Designing a nanobody against calsequestrin-2

A lysine near the end of a helix, its long hydrocarbon arm tipped with positive charge, is the landmark of the site considered here. It belongs to human calsequestrin-2, the calcium-storage protein of heart muscle.

The target sequence is LNFPTYDGKDRVVSLSEKNFKQVLKKYDLLCLYYHEPVSSDKVTQKQFQLKEIVLELVAQVLEHKAIGFVMVDAKKEAKLAKKLGFDEEGSLYILKGDRTIEFDGEFAADVLVEFLLDLIEDPVEIISSKLEVQAFERIEDYIKLIGFFKSEDSEYYKAFEEAAEHFQPYIKFFATFDKGVAKKLSLKMNEVDFYEPFMDEPIAIPNKPYTEEELVEFVKEHQRPTLRRLRPEEMFETWEDDLNGIHIVAFAEKSDPDGYEFLEILKQVARDNTDNPDLSILWIDPDDFPLLVAYWEKTFKIDLFRPQIGVVNVTDADSVWMEIPDDDDLPTAEELEDWIEDVLSGKIN

The starting nanobody is QVQLQESGGGLVQAGGSLRLSCTTSGFTFSRYAFSWFRQAPGEEREFVGAISWSGGSTDYADSVKGRFTISRDNAKNTFYLQMNSLKTEDTAVYYCAADKLRYFGYTPSEYDYWGQGTQVTVSS

Modelled complex:
């Protein structure tokens, strides 16, 4: 995204007990920065100013949308923060209807703009044509669900839509009311299929028809794929979801021929090992994180724009990386599996 | 049709206790914030206490803090005001009110729906 120059107009509102209900009534979606008290401390002032500028730019870009942008001072408005359910100073919260969403991604204008645009869309995308089926099938790097229902008035569709609201915008929910589409996707009436990233076949969710609560619980239990892409909009939440204090991390630049080939090998490893509950490979495309490349290269002492796989300790960021020499062929799926087994058994740490 | 109905008012001696109930219908109870207000003869309605839609946040007027407790029971579509250590100055008509926005406020104009009121009289 190419962003305009910030025009200097103040669009971000300081929220208080006095004005918060008027602001809530005015906007369908509210982006709220719950910030630490702004003090004479130079570090805190700079951090606040940088985040304020990001929010003002996002508000400028989205000024034609029904999205409000506000700040809440954690000290001055402690009662309001408690009322709204905020418990972590320095966090960004999104109020959408009766949902409060904590933003656990990179605090960057382009990430926030796309995140907010996804949130104002309908939580379920309706598929009604062959072209739309093909577009759905091309999505391989997201968790996605698809269901076949009689109509938008179906109680089962309504339960599905309510479940989708719970996971928006991280998990993609689709529905069809068209028998032809359902036949092409092998969907029975009121059946929901769950697609894990990069797998050949979906899982039909058992025990249809479902309540919202049953769908939400199923999705929560299946949120750690064997191979998952790290995304800027949820990067901190994904990083907190480690296995036994480590992440197995793979760098593969999809737009580069070697990175593309390495990713295809990683997909095969994931398919062959999807039954292993102790394995979740975190794929990072360095093109998604231009602001973090230099930090990660320094921290891990690797070239992020070459195929890399390693294990990272979540406590201290110590890491060990598989040797993939510049002039050698990429590792085979078997060589990756052997290396992964050594990591999981503790031979490599 | 939205309805709020107070019950549990009456005559009580100073130092005594009463429990008011507000039973609701015609809307999704779990999505609303609720408040109690009271009005003595010749006075404006004053805030008594409020509870958020989840029950996770409550607040009370200084004059009743520590003596009154608000709670809610989503299964019965009812919220309550437990009044202890009652004083003669607590004598008033008590109103329950509901707010569509899930979050409570402190002024009567912020509330969309109101009950008819129940009289509480505290004698010396």
């Amino acid at each position: 995204l190419n962003f305009p120059t910030y025009d200097g107009k103040d669009r971000v509102v300081s929220l208080s007990e006095k004005n918060f209900k008027q602001v809530l009534k005015k906007y369908d979606l509210l982006c709220l920065y719950y910030h630490e008290p702004v003090s004479s401390d130079k570090v805190t002032q700079k951090q606040f100013q940088l985040k304020e500028i990001v929010l003002e730019l996002v508000a400028q870009v989205l000024e034609h949308k029904a999205i409000g942008f506000v700040m809440v001072d954690a000290k001055k408005e402690a009662k309001l923060a408690k009322k709204l359910g905020f418990d972590e100073e320095g966090s960004l919260y999104i109020l959408k209807g009766d949902r409060t969403i904590e933003f656990d991604g990179e605090f960057a204008a382009d990430v926030l703009v796309e995140f907010l645009l996804d949130l104002i869309e309908d939580p379920v995308e309706i598929i009604s044509s062959k072209l739309e089926v093909q577009a759905f099938e091309r999505i391989e790097d997201y968790i996605k669900l698809i269901g076949f229902f009689k109509s938008e008035d179906s109680e089962y569709y309504k339960a599905f839509e309510e479940a989708a609201e719970h996971f928006q915008p991280y998990i993609k929910f689709f529905a069809t009311f068209d028998k032809g589409v359902a036949k092409k996707l092998s969907l029975k009436m009121n059946e929901v299929d769950f697609y894990e990233p990069f797998m050949d076949e979906p899982i039909a969710i058992p025990n249809k028809p479902y309540t919202e609560e049953e769908l939400v619980e199923f999705v929560k239990e299946h949120q750690r794929p064997t191979l998952r892409r790290l995304r800027p909009e949820e990067m901190f939440e994904t990083w907190e979801d480690d296995l036994n204090g480590i992440h197995i991390v793979a760098f593969a630049e999809k737009s580069d021929p070697d990175g593309y080939e390495f990713l295809e090998i990683l997909k095969q490893v994931a398919r062959d090992n999807t039954d292993n509950p102790d394995l979740s490979i975190l794929w990072i495309d360095p093109d998604d994180f231009p602001l973090l490349v230099a930090y990660w290269e320094k921290t891990f002492k690797i070239d992020l724009f070459r195929p890399q796989i390693g294990v990272v300790n979540v406590t201290d960021a110590d890491s060990v990386w598989m040797e993939i020499p510049d002039d050698d062929d990429l590792p085979t799926a078997e060589e990756l599996e052997d290396w992964i087994e050594d990591v999981l058994s503790g031979k490599i740490n | 049709q939205v309805q709020l109905q107070e019950s549990g008012g009456g005559l009580v001696q100073a130092g005594g206790s009463l429990r008011l109930s507000c039973t609701t219908s015609g809307f999704t109870f779990s999505r609303y914030a609720f408040s109690w207000f009271r009005q003595a003869p010749g006075e404006e309605r004053e805030f008594v206490g409020a509870i958020s839609w989840s029950g996770g946040s409550t607040d009370y007027a200084d004059s009743v803090k520590g003596r009154f407790t608000i709670s809610r029971d989503n299964a019965k579509n009812t919220f309550y005001l437990q009044m202890n250590s009652l004083k003669t100055e607590d004598t008033a008509v008590y109103y329950c009110a509901a707010d569509k926005l899930r979050y409570f406020g402190y002024t009567p104009s912020e509330y969309d729906y109101w009950g008819q009121g129940t009289q509480v009289t505290v004698s010396s």

That lysine is the target's K83. Residues are numbered sequentially along each chain, without an antibody scheme. Every structure and every effect on binding below comes from computation rather than experiment. Each mutant is made from the working design, the best so far, which is initially the starting nanobody.

Do T28K in CDR1, with D99T and G105D in CDR3, reduce the nanobody's affinity for the target? No, predicted affinity stays equally poor. Neither the starting nanobody nor this mutant can be placed reliably on the target, and the mutations are dropped.

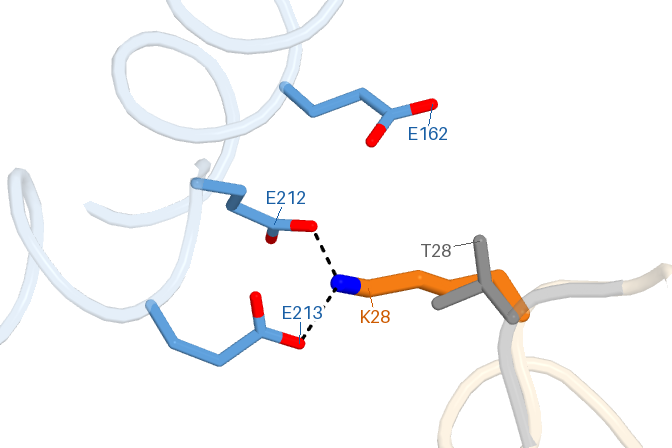
T28K near target E162, E212 and E213, with the old binder overlaid on the new pose (old side chain gray, new orange, target residues blue). Here and below, any dashes link polar atoms that lie close in one sampled model; some don't hold up in repeat predictions, and the text doesn't count them.

How is the favourability of binding affected by S57T in CDR2 and Y106Q in CDR3? It is predicted to be unaffected. Adding a methyl group and trading a ring for an amide yields no credible interface, so the starting sequence stays.

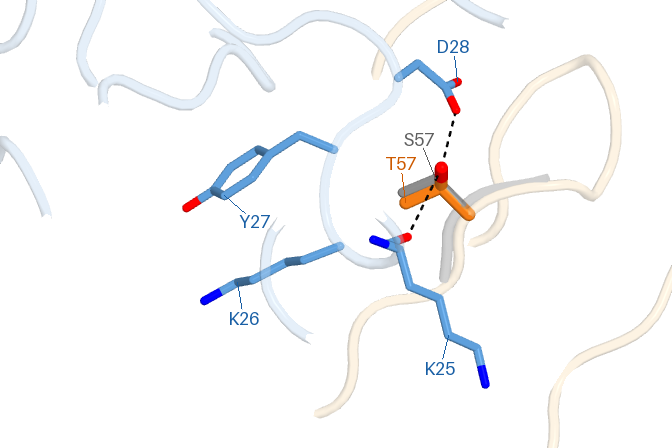
S57T, overlaid on the new pose, with target K25, K26, Y27 and D28.

Would D99S and L101Y, both in CDR3, be expected to raise or lower binding? Neither; it likely remains just as poor. The loop loses a negative charge and gains an aromatic ring, still without a dependable binding mode. This mutant nevertheless becomes the working design.

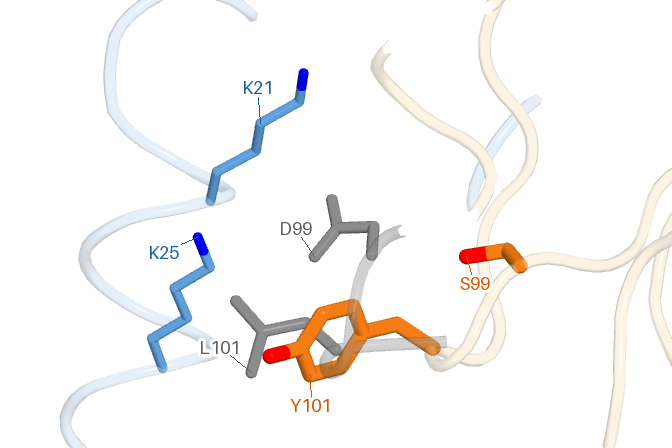
L101Y and D99S with target K21 and K25.

If Y101L and R102K are made in CDR3, is the result a stronger or weaker binder? Neither, by prediction. Restoring leucine and exchanging one positive side chain for another leaves the placement uncertain, and the binder keeps Y101 and R102.

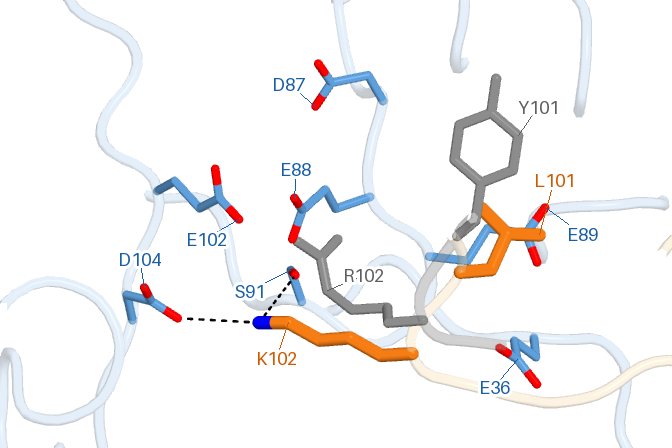
R102K and Y101L, overlaid on the new pose, with target residues including D87, E88 and E89.

Does the mutant with R31K in CDR1 and S57D in CDR2 bind more tightly than the working design? No, modelled binding is essentially unchanged. There are still no trustworthy contacts to interpret, and both mutations are set aside.

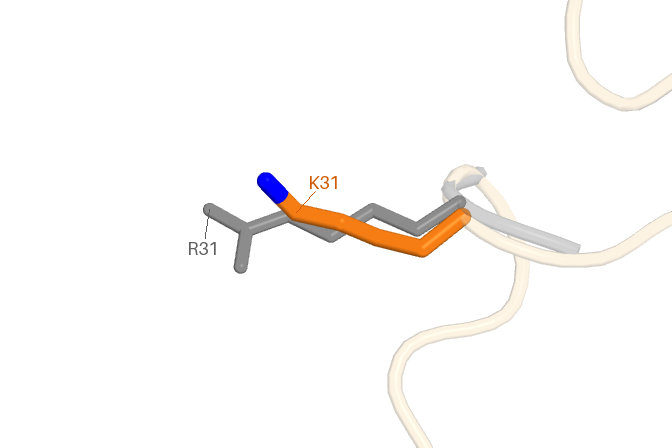
R31K, overlaid on the new pose, with no target residue close enough to draw.

Do T28R in CDR1 and G105D in CDR3 reduce affinity? No, they are predicted to raise it, and both are kept. A well-defined complex now appears. The binder's R28 forms salt bridges with target D98 and E165, while its D105 pairs with target K21 and K83. Matching charges on an acidic and a basic patch probably helps fix the orientation, though neither mutation is tested alone. The first mutant offers similar charges to no effect, so the residues at binder positions 99 and 101, or the choice of arginine, may also matter.

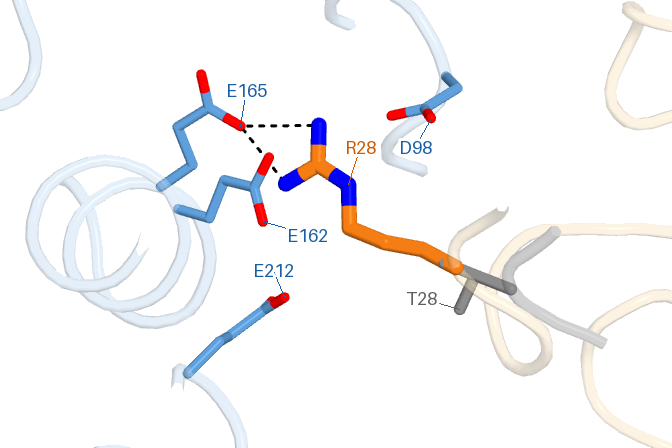
T28R with target D98, E162, E165 and E212.

What happens to the favourability of binding with R28D in CDR1 and D105Q and E110Y in CDR3? It is computed to fall sharply, and the mutant is discarded. Binder position 28 turns negative where it faced carboxylates, while D105 and E110, both previously paired with target K21, lose their charge. The defined binding mode disappears. Lost charge complementarity is the likely cause, but the blame cannot be divided.

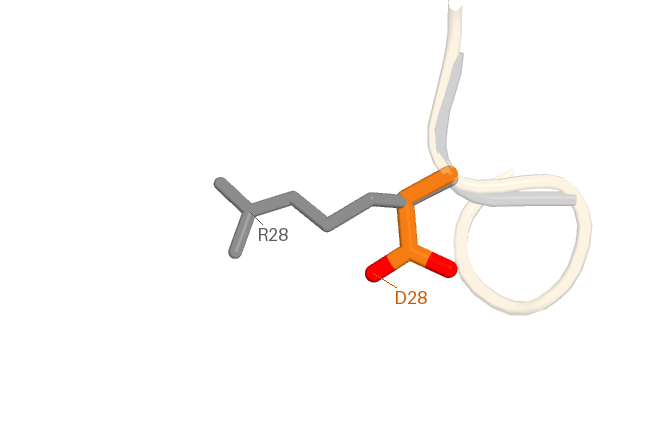
R28D, overlaid on the new pose, with no target residue in drawing range.

Relative to the working design, would R28K and F29L in CDR1, with A98R in CDR3, be expected to raise or lower binding? Raise it, most likely, and all three carry forward. The binder's K28 stays positive but pairs with target E212 instead of D98 and E165. Its S54, in CDR2, gains a hydrogen bond to the backbone of target G85. Binder positions 29 and 98 make no lasting contact before or after, so any contribution from them is presumably indirect.

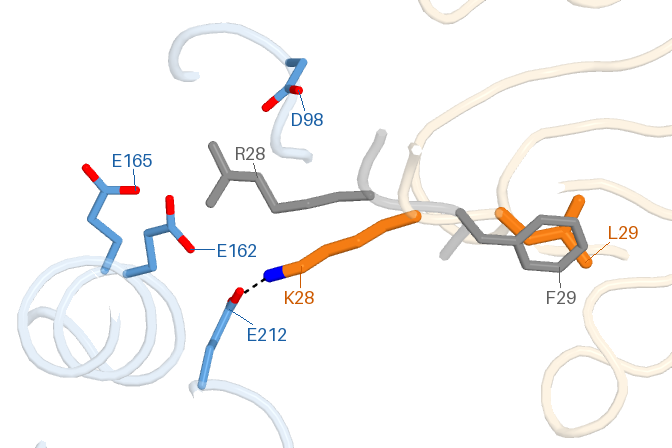
R28K and F29L with target D98, E162, E165 and E212.

With R98K and Y111F in CDR3, would you call the result a stronger or weaker binder? Weaker, as modelled, so the working design stands. Neither position engages the target in either form, and the binder's Y32 even gains contact with target D98. The contacts do not explain this loss.

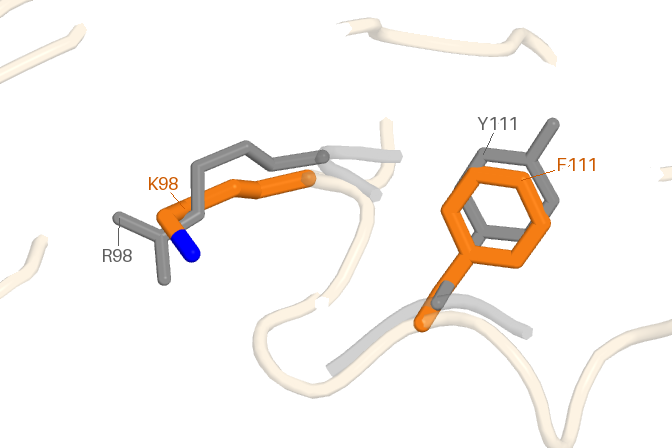
R98K and Y111F, with no target residue near enough to show.

Does the mutant carrying G56H and D59Y in CDR2, plus Y103Q and D105W in CDR3, bind more tightly? No; predicted binding is far weaker, and the mutant, which has no reliable placement, is dropped. In the working design, G56 and D59 only graze target D87 and K82, respectively. By contrast, Y103 nestles among target F20, K21, L24, K83 and L84, and D105 bridges K21 and K83. Losing that ring and that charge is the likeliest explanation, although the bulkier CDR2 residues could contribute.

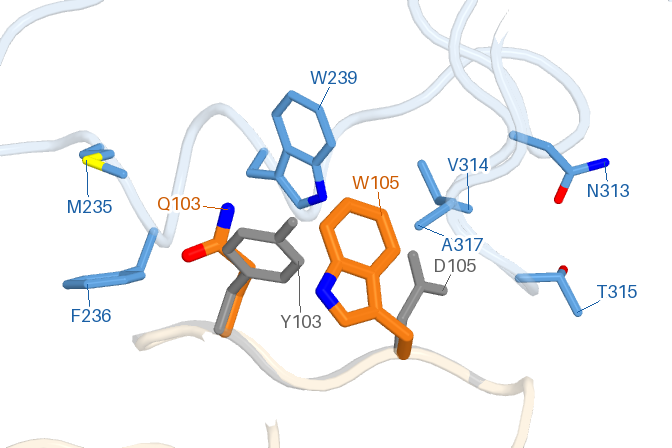
D105W and Y103Q, overlaid on the new pose, with target residues including M235, F236 and W239.

Does S30D in CDR1, combined with R98K, K100T, Y101W and S109D in CDR3, reduce affinity? No, computed affinity rises, and this becomes the working design. Of these positions only 101 steadily touches the target, with tryptophan resting against K25 as tyrosine did. The binder's K28 gains a salt bridge to target E162, while its S57 stops packing against target K82. A more negative binder may suit this lysine-rich surface, but no single mutation can take the credit.

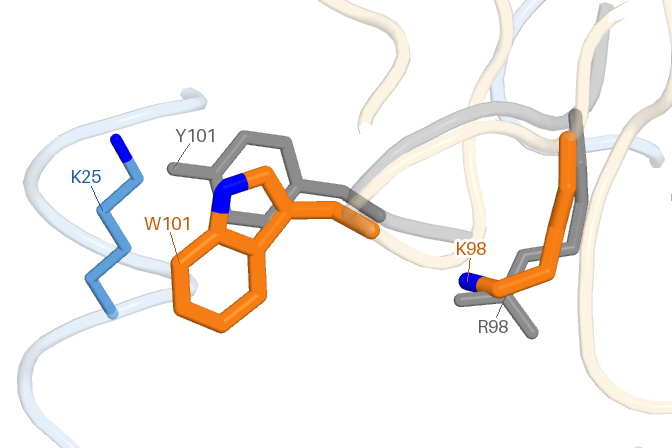
Y101W and R98K with target K25.

How does S99A in CDR3 affect the favourability of binding? It is predicted to stay about the same, and serine remains. Neither side chain holds onto the target, so the hydroxyl seems dispensable. Changes elsewhere may cancel out: among them, the binder's R31 gains salt bridges to target E162 and E165, while its K28 loses the one to E162.

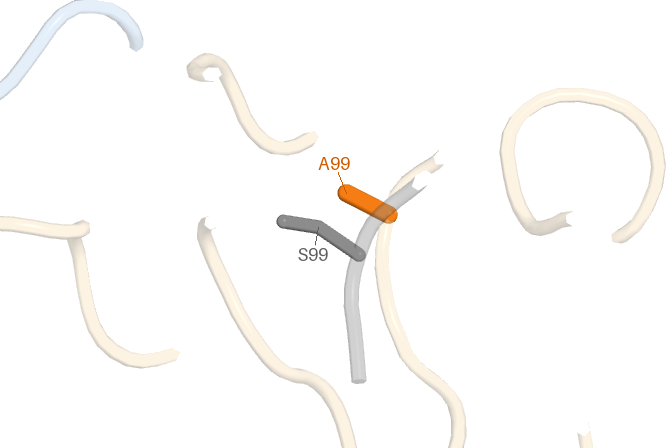
S99A, with no target residue close enough to draw.

Would W101K in CDR3 be expected to raise or lower binding? Lower it, most likely, so tryptophan stays. Its ring lies against target K25, a contact the new lysine does not maintain. A flat ring suits the hydrocarbon arm of K25, whereas another positive charge may be repelled. The binder also loses packing from R102 to target D98 and from D105 to target K83, and new CDR2 contacts with target K82 apparently fail to compensate.

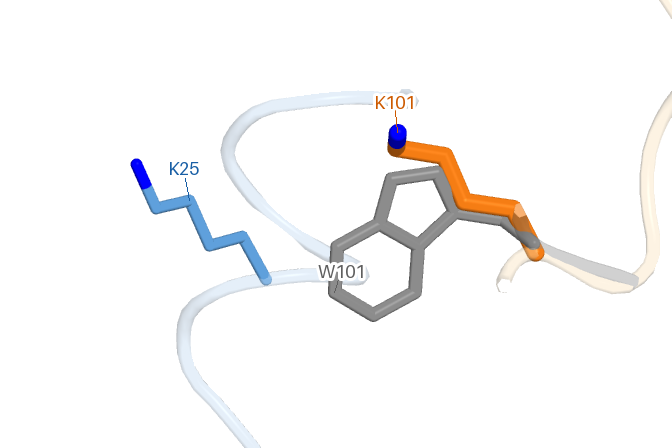
W101K with target K25.

If T100R and W101Y are made in CDR3, is the binder stronger or weaker? Neither; it is predicted to be comparable, and the pair is not adopted. Binder position 100 has no steady partner either way, and here Y101 lets go of target K25. Losing that contact can evidently be tolerated, which suggests that lysine at 101 does harm through more than the missing packing, perhaps through its charge.

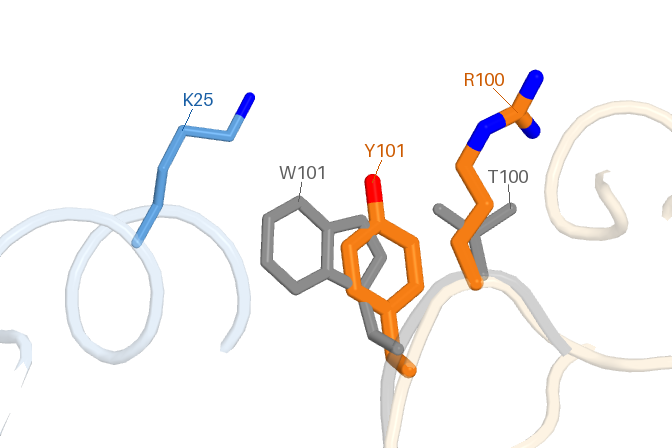
W101Y and T100R with target K25.

Does the mutant with S57T in CDR2 and W101Y in CDR3 bind more tightly than the working design? Yes, slightly, according to the prediction, and both mutations are kept. The binder's T57 preserves serine's hydrogen bond to the backbone of target K82 and adds packing against K82 and D87. Its Y101 lies against target K25 as tryptophan did, while its K28 loses target E162. Threonine's extra methyl group plausibly supplies the small gain, though it is not tested alone. The same mutation brings no benefit in the second mutant, perhaps because there is no settled interface to refine.

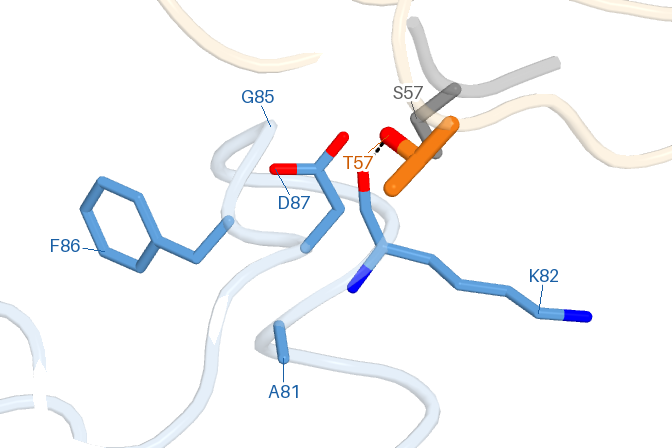
S57T with target A81, K82, G85, F86 and D87.

This last mutant is the best design overall, with a confidently modelled interface and far better predicted binding than the start. It carries T28K, F29L, S30D, S57T, A98K, D99S, K100T, L101Y, G105D and S109D.

Its sequence is QVQLQESGGGLVQAGGSLRLSCTTSGFKLDRYAFSWFRQAPGEEREFVGAISWSGGTTDYADSVKGRFTISRDNAKNTFYLQMNSLKTEDTAVYYCAKSTYRYFDYTPDEYDYWGQGTQVTVSS

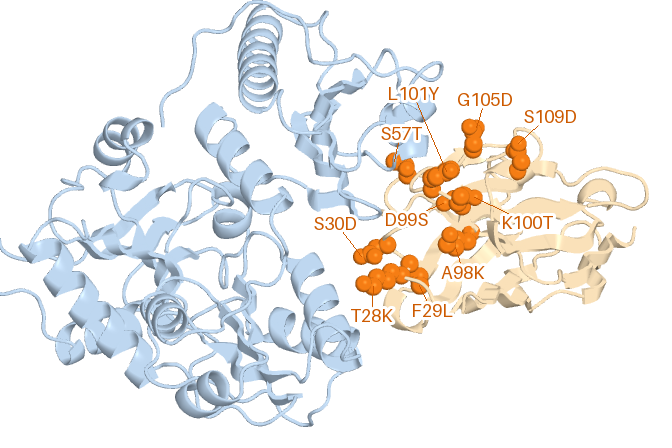
The whole final complex, with the target pale blue, the binder pale orange and side chains that differ from the start as orange spheres.

The predictions favour a binder that matches the target's charges patch by patch. That means lysine or arginine at binder position 28, facing the acidic region around target D98, E165 and E212, and carboxylates at 105 and 110, facing target K21, with 105 also reaching K83. They favour aromatic packing around that landmark K83, supplied by the binder's Y103, F104 and Y106, along with tyrosine or tryptophan at 101 beside target K25.

In CDR2, the modelled W53, S54 and T57 hydrogen-bond to the target backbone at L84, G85 and K82, with threonine perhaps slightly preferred at 57. The binder's R31, Y32 and R102 gather around target D98. Many of these roles rest on the modelled structure alone, without an isolating mutation. The changes to avoid, on these predictions, are lysine at 101 and combinations that reverse or remove the charges at 28, 105 and 110 or strip the ring from 103.